# Nanobody variants against an Hpt domain-containing protein

The target is an Hpt domain-containing protein.

Target sequence: MIHWQRVTELRGEVGAENFDDVVELFIEEVQEVLARLHDSPALGTLEQDLHFLKGGALSLGFNGFGDLCQAGERQSAAGQAAAVDIDAIIRAFETSRDAFQAGLADRL

Starting nanobody, numbered sequentially along the chain: EVQLVESGGGLVQPGRSLTLSCAASGFTGWLLLMGWYRQAPGKQRELVAAIWGGRTSYADSVKGRFTISRDNAKNSIYLQMNSLRPEDTALYYCAALDASDYRFYWGQGTQVTVSS

Computed backbone of the complex, before any changes:
Amino acid sequence: MIHWQRVTELRGEVGAENFDDVVELFIEEVQEVLARLHDSPALGTLEQDLHFLKGGALSLGFNGFGDLCQAGERQSAAGQAAAVDIDAIIRAFETSRDAFQAGLADRL
Amino acid sequence: EVQLVESGGGLVQPGRSLTLSCAASGFTGWLLLMGWYRQAPGKQRELVAAIWGGRTSYADSVKGRFTISRDNAKNSIYLQMNSLRPEDTALYYCAALDASDYRFYWGQGTQVTVSS
Repeated sequence: MIHWQRVTELRGEVGAENFDDVVELFIEEVQEVLARLHDSPALGTLEQDLHFLKGGALSLGFNGFGDLCQAGERQSAAGQAAAVDIDAIIRAFETSRDAFQAGLADRL
Repeated sequence: EVQLVESGGGLVQPGRSLTLSCAASGFTGWLLLMGWYRQAPGKQRELVAAIWGGRTSYADSVKGRFTISRDNAKNSIYLQMNSLRPEDTALYYCAALDASDYRFYWGQGTQVTVSS
């Protein structure tokens, strides 16, 4: 789920003309981190990786994806990093990214 | 609350270099995005360079001339500006996104003037 009020706030904060660049930085960095987590999981850094993803997600209003990142961060902090469902987190990002891009045209 | 203080602006001749610095304080979490924006008189503020995680982004007009860097030990970012042109004249702002409160913070700006 996308928190469109937060998206609008961010767009105002960075300026409408800069917003696409900020979103692109976010999307590209998230994709790189998720690809690494999927291909080369490092349970010792998973909490930090999910903390990073959560911060970006919630800052840009990707609240559904962000909530899953937070849940995984908490699991990792509790010694349960191996139980984190990375595939579910990746699917949540992809769903959120698609919903964001589709809704952005309607919300501009 | 996050405080961002820019320094290093000034008057320089075309073709010369400047280094801008931005010191961050007052944050309680990680500074997720840090960057430099600029605004010339009568123009909209534009992103010049940003760091997010391991990624950097540059405006097309500064690629190859400007370099952003980050020193986490000093909680600072830098903008190395080489081969300066008159069109680089602007007020340069440091900006940061604090992951603890998800807010975007701005410095007061430092003036860069490139003139013969």

All structures and outcomes below are computed predictions, and none has been measured in a laboratory.

## Y to R at position 102

Introducing Y to R at position 102 gives much tighter predicted binding, and the mutant becomes the incumbent. In CDR3, both residues make a backbone hydrogen bond to target R6 and rest against target L58 and S59. These unchanged contacts do not explain the gain.

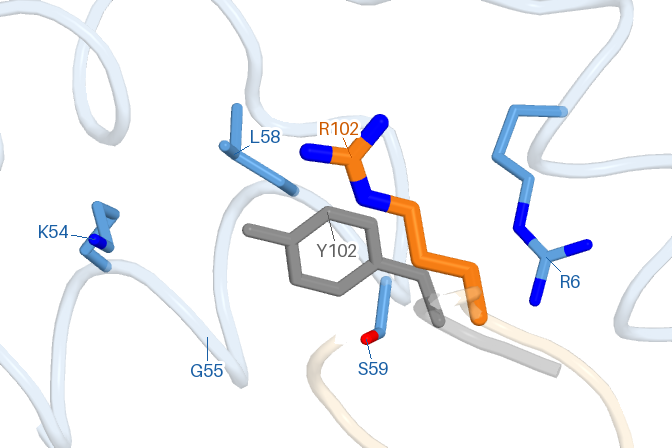
Y (gray) to R (orange) at position 102, with target R6, K54, G55, L58 and S59 in blue. Dashes in these pictures mark polar contacts in a single prediction; the text counts only contacts that most of the models share.

## F to T at position 104

According to the model, F to T at position 104 greatly decreases binding. The CDR3 phenylalanine covers target E13 and V14, whereas threonine hydrogen-bonds to E13 and loses V14. A polar bond appears to be a poor substitute for that nonpolar packing.

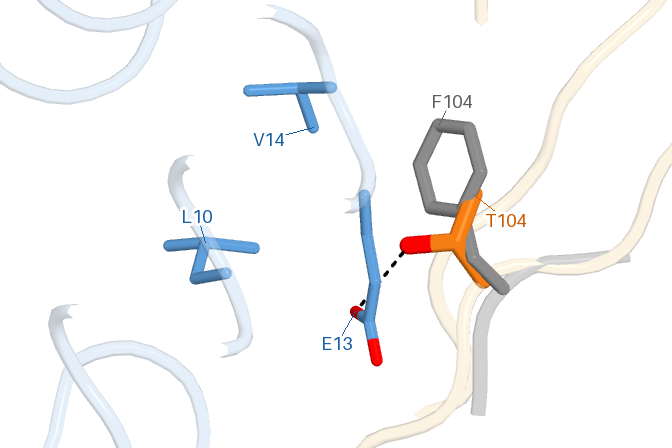
F to T at position 104, with target L10, E13 and V14.

## G to D at position 29 and R to S at position 55

G to D at position 29 with R to S at position 55 reads as a gain in predicted affinity, and both mutations are carried forward. In CDR1, glycine has no stable partner, while aspartate packs against target H51 and hydrogen-bonds to it. In CDR2, serine gives up arginine's salt bridges to target E28 and E32 but forms side-chain and backbone hydrogen bonds to target E29. Either mutation could account for the gain.

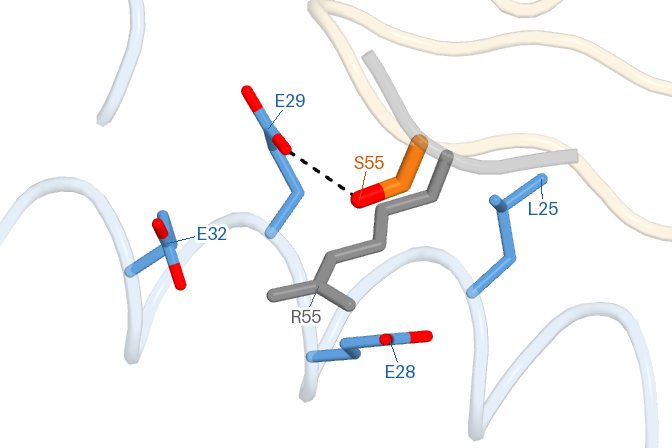
R to S at position 55, with target L25, E28, E29 and E32.

## L to I at position 33 and S to F at position 55

For L to I at position 33 with S to F at position 55, predicted affinity declines from the incumbent. CDR1 residue 33 shifts from target F26 to V22. Phenylalanine lies across target E28, E29 and E32, and the hydrogen bonds from binder S55 and G54 to E29 disappear. Covering acidic residues with a nonpolar ring may be costly, although the mutations are not separated here.

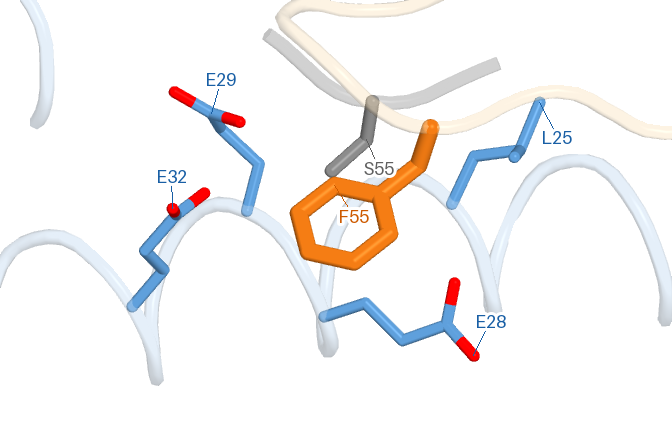
S to F at position 55, with target L25, E28, E29 and E32.

## W to E at position 52 and L to V at position 97

With W to E at position 52 and L to V at position 97, the binder's predicted hold is far looser. The incumbent's W52, in CDR2, spans target L25, F26, E29, V30, F52 and G56, while its L97, in CDR3, only grazes the target. The mutant cannot be placed reliably. A charge in this largely nonpolar patch is a plausible cause, but valine may contribute.

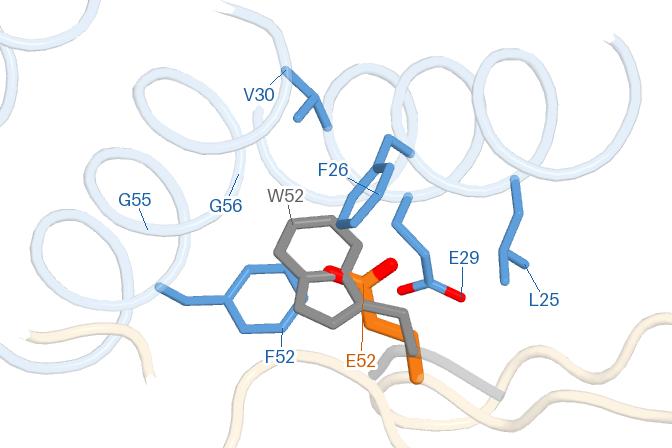
W to E at position 52, with target L25, F26, E29, V30 and F52.

## R to Y at position 102 and F to W at position 104

Introducing R to Y at position 102 and F to W at position 104 gives looser predicted binding. In the incumbent's model, binder R102 touches target R6 and binder F104 touches target E13. Tyrosine makes a backbone hydrogen bond to target R6 and reaches target L58 and S59, and tryptophan adds target V14. The decline despite these contacts agrees with the earlier preference for arginine over tyrosine, leaving tryptophan's own effect unknown.

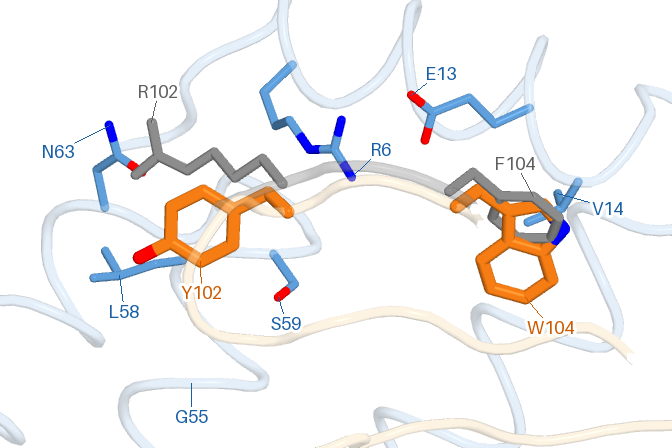
R to Y at position 102 and F to W at position 104, with target R6, E13, V14, L58 and S59.

## A to Y at position 50 and L to W at position 97

The model indicates that A to Y at position 50 with L to W at position 97 sharply decreases binding. Both original residues only skim the target. Tyrosine, in CDR2, now presses on target V22 and L25, and tryptophan on target L10 and S59. One or both rings may crowd the interface.

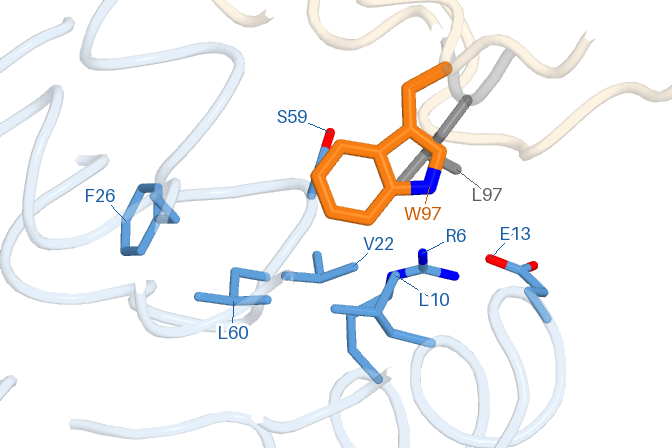
L to W at position 97, with target R6, L10, E13, F26 and S59.

## W to R at position 52

W to R at position 52 reads as a large loss in predicted affinity. Tryptophan's broad contact around target L25, F26 and F52 gives way to a complex with no dependable arrangement. This single mutation supports the inference that the patch tolerates charge poorly, even with target E29 nearby.

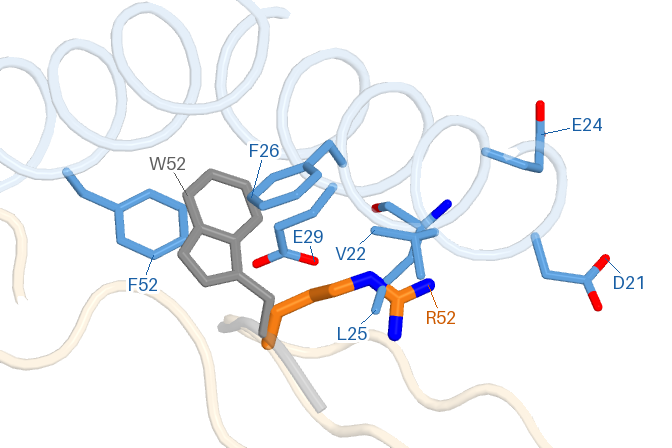
W to R at position 52, overlaid on the incumbent's pose, with target L25, F26, E29 and F52.

## L to W at position 33

For L to W at position 33, predicted affinity falls below the incumbent's. Leucine contacts target F26, whereas tryptophan meets target V22. Elsewhere in CDR1, W30 gains target F52 and L32 gains target G56, but D29 stops packing against target H51. The larger ring may displace the loop.

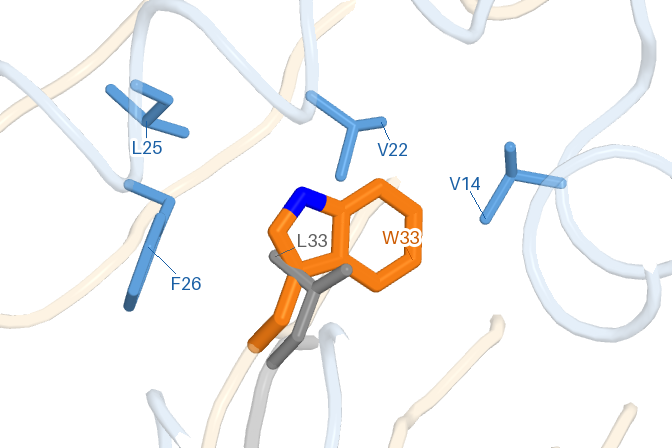
L to W at position 33, with target V14, V22, L25 and F26.

## L to V at position 33

Changing L to V at position 33 loosens the predicted hold. Valine loses target F26 and only brushes target L25, so it is probably too short. Together with the isoleucine and tryptophan mutants, this suggests that leucine's shape matters as well as its hydrophobicity.

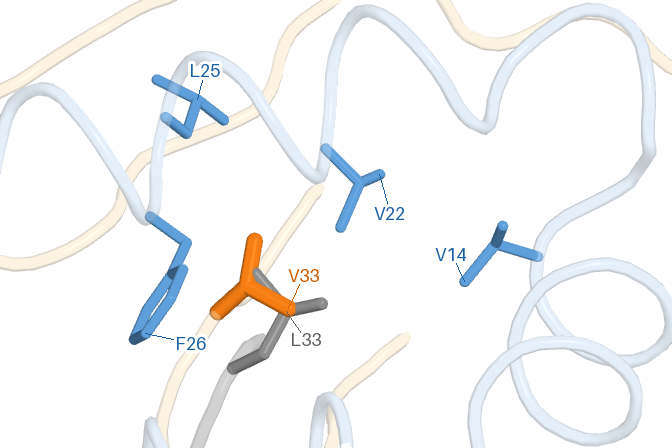
L to V at position 33, with target V14, V22, L25 and F26.

## G to K at position 53

Introducing G to K at position 53 gives weaker predicted binding. The CDR2 glycine scarcely reaches target E29 and F52. Lysine packs against both, but binder G54 loses its backbone hydrogen bond to E29. Glycine may permit a turn that a side chain disturbs.

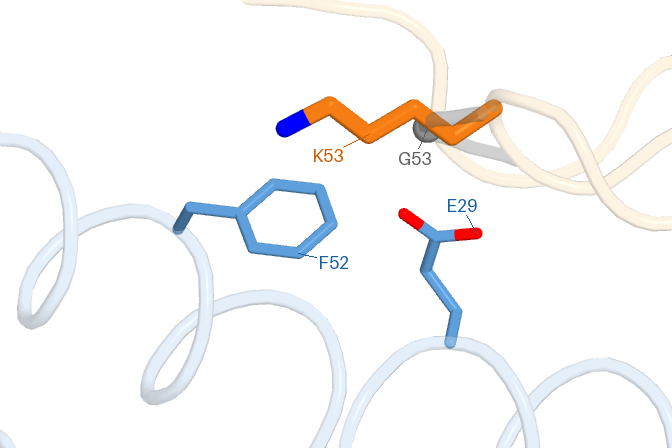
G to K at position 53, with target E29 and F52.

## W to V at position 52

According to the model, W to V at position 52 leaves binding about the same, so the incumbent keeps tryptophan. Valine retains target L25, F26 and E29 but loses target V30, F52 and G56. CDR1 may compensate, since its W30 picks up target H51 and F52 and its L32 picks up target F26. Nonpolar character seems more important than size here.

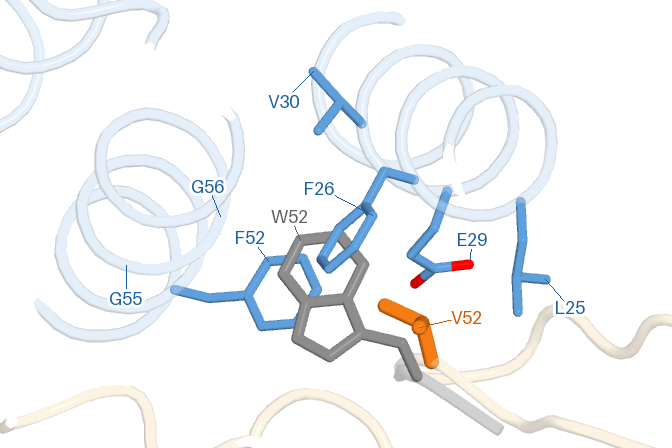
W to V at position 52, with target L25, F26, E29, V30 and F52.

## W to I at position 30

W to I at position 30 reads as a gain in predicted affinity, and this mutant becomes the incumbent. Tryptophan has no persistent contact in the preceding incumbent, whereas isoleucine settles against target F52. Binder L32 joins it there, and framework L47 gains a backbone hydrogen bond to target N18. The smaller side chain may let CDR1 seat more closely.

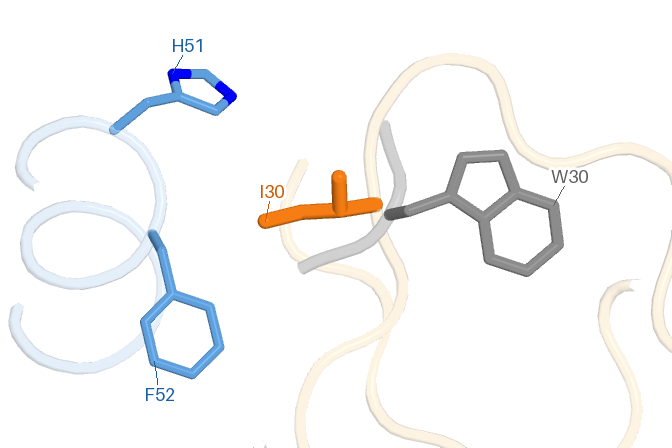
W to I at position 30, with target H51 and F52.

## S to W at position 55 and R to P at position 102

For S to W at position 55 with R to P at position 102, predicted affinity drops far below the incumbent's. Residue 55 moves from target E28 and E29 to target D21 and L25, and neither it nor binder G54 still hydrogen-bonds to E29. Proline keeps the backbone bond to target R6 and the contact with target S59, but loses target L58. Disruption of either loop could be responsible.

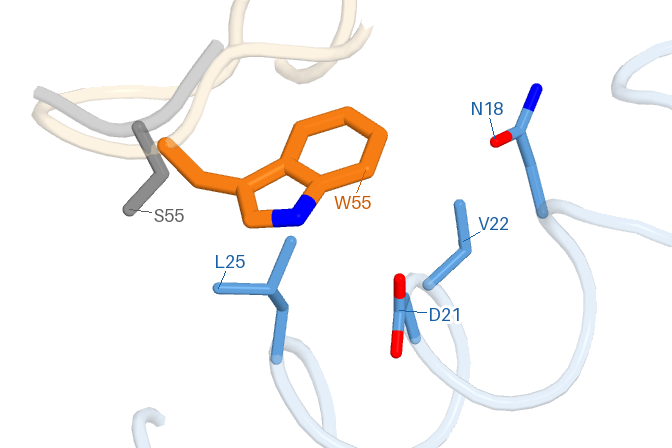
S to W at position 55, with the incumbent overlaid on the new pose beside target N18, D21, V22 and L25.

## R to S at position 102 and F to M at position 104

With R to S at position 102 and F to M at position 104, the predicted hold is neither tighter nor looser, and the incumbent stands. Serine keeps the backbone bond to target R6 and trades packing against target L58 for a hydrogen bond to target S59. Methionine covers target E13 and V14 as phenylalanine does, adding a backbone bond to E13. Preserving that packing may be why the pair is tolerated.

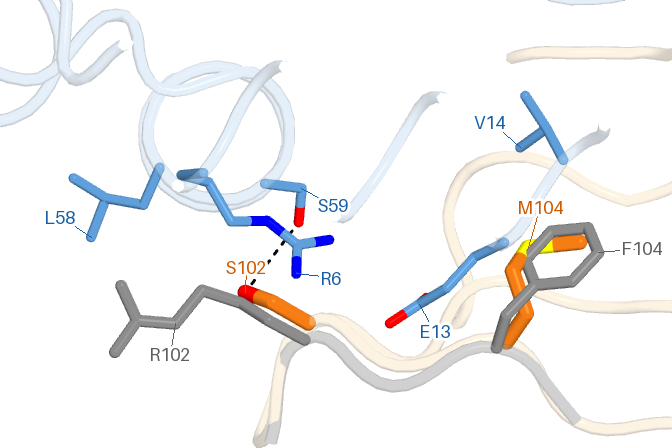
R to S at position 102 and F to M at position 104, with target R6, E13, V14, L58 and S59.

## I to Y at position 51

Introducing I to Y at position 51 gives looser predicted binding. Either CDR2 residue makes only marginal contact with target L25, so the effect is probably indirect. Binder Y37 loses its hydrogen bond to the backbone of target V14, binder F104 loses target E13, and framework contacts rearrange around target E17, N18 and D21.

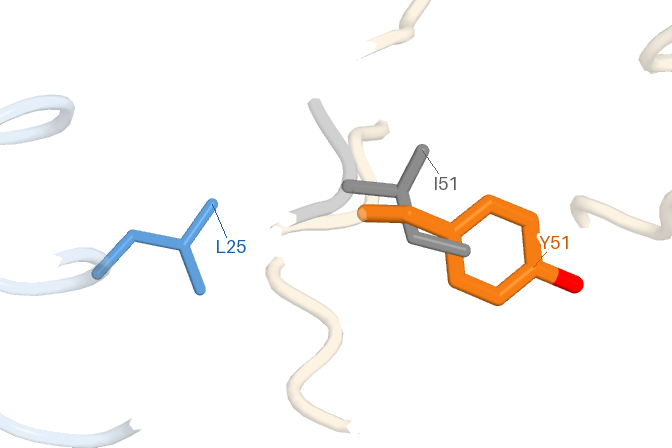
I to Y at position 51, with target L25.

## The best design and what the predictions favor

The best design combines G to D at position 29, W to I at position 30, R to S at position 55 and Y to R at position 102. Its predicted binding is far stronger than that of the starting nanobody, and its interface is modelled with confidence.

Best sequence: EVQLVESGGGLVQPGRSLTLSCAASGFTDILLLMGWYRQAPGKQRELVAAIWGGSTSYADSVKGRFTISRDNAKNSIYLQMNSLRPEDTALYYCAALDASDRRFYWGQGTQVTVSS

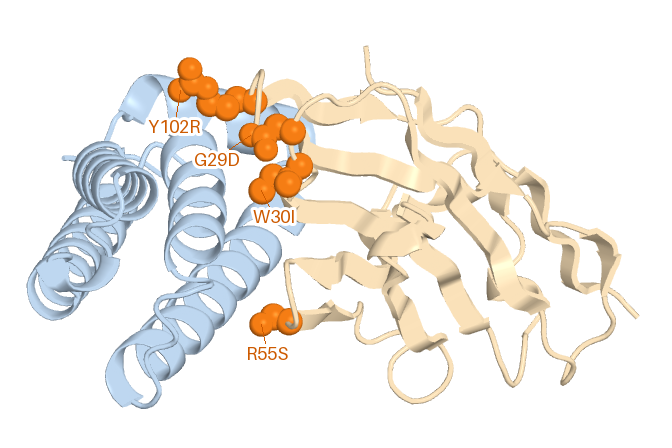
The whole complex, with the target pale blue, the binder pale orange and side chains that differ from the start as orange spheres.

The predictions favor nonpolar packing against the target's helices. Binder position 52 suits tryptophan or valine over target L25 and F26, and position 33 suits leucine near target V22 and F26. Isoleucine at position 30 joins binder L32 against target F52. Position 104 favors a side chain that reaches target V14, either phenylalanine or possibly methionine.

Polar contacts complete the favored interface: binder D29 with target H51, and binder G54 and S55 with target E29, although D29 and S55 improve the design only as a tested pair. Position 102 makes a backbone bond to target R6 and favors arginine over tyrosine, with serine tolerated alongside methionine at 104.

The predictions disfavor charge at binder position 52, threonine at 104, the tested replacements for leucine at 33, lysine at 53 and tyrosine at 51. Large aromatic residues at 50, 55 and 97 also fare poorly, though that evidence comes only from double mutants.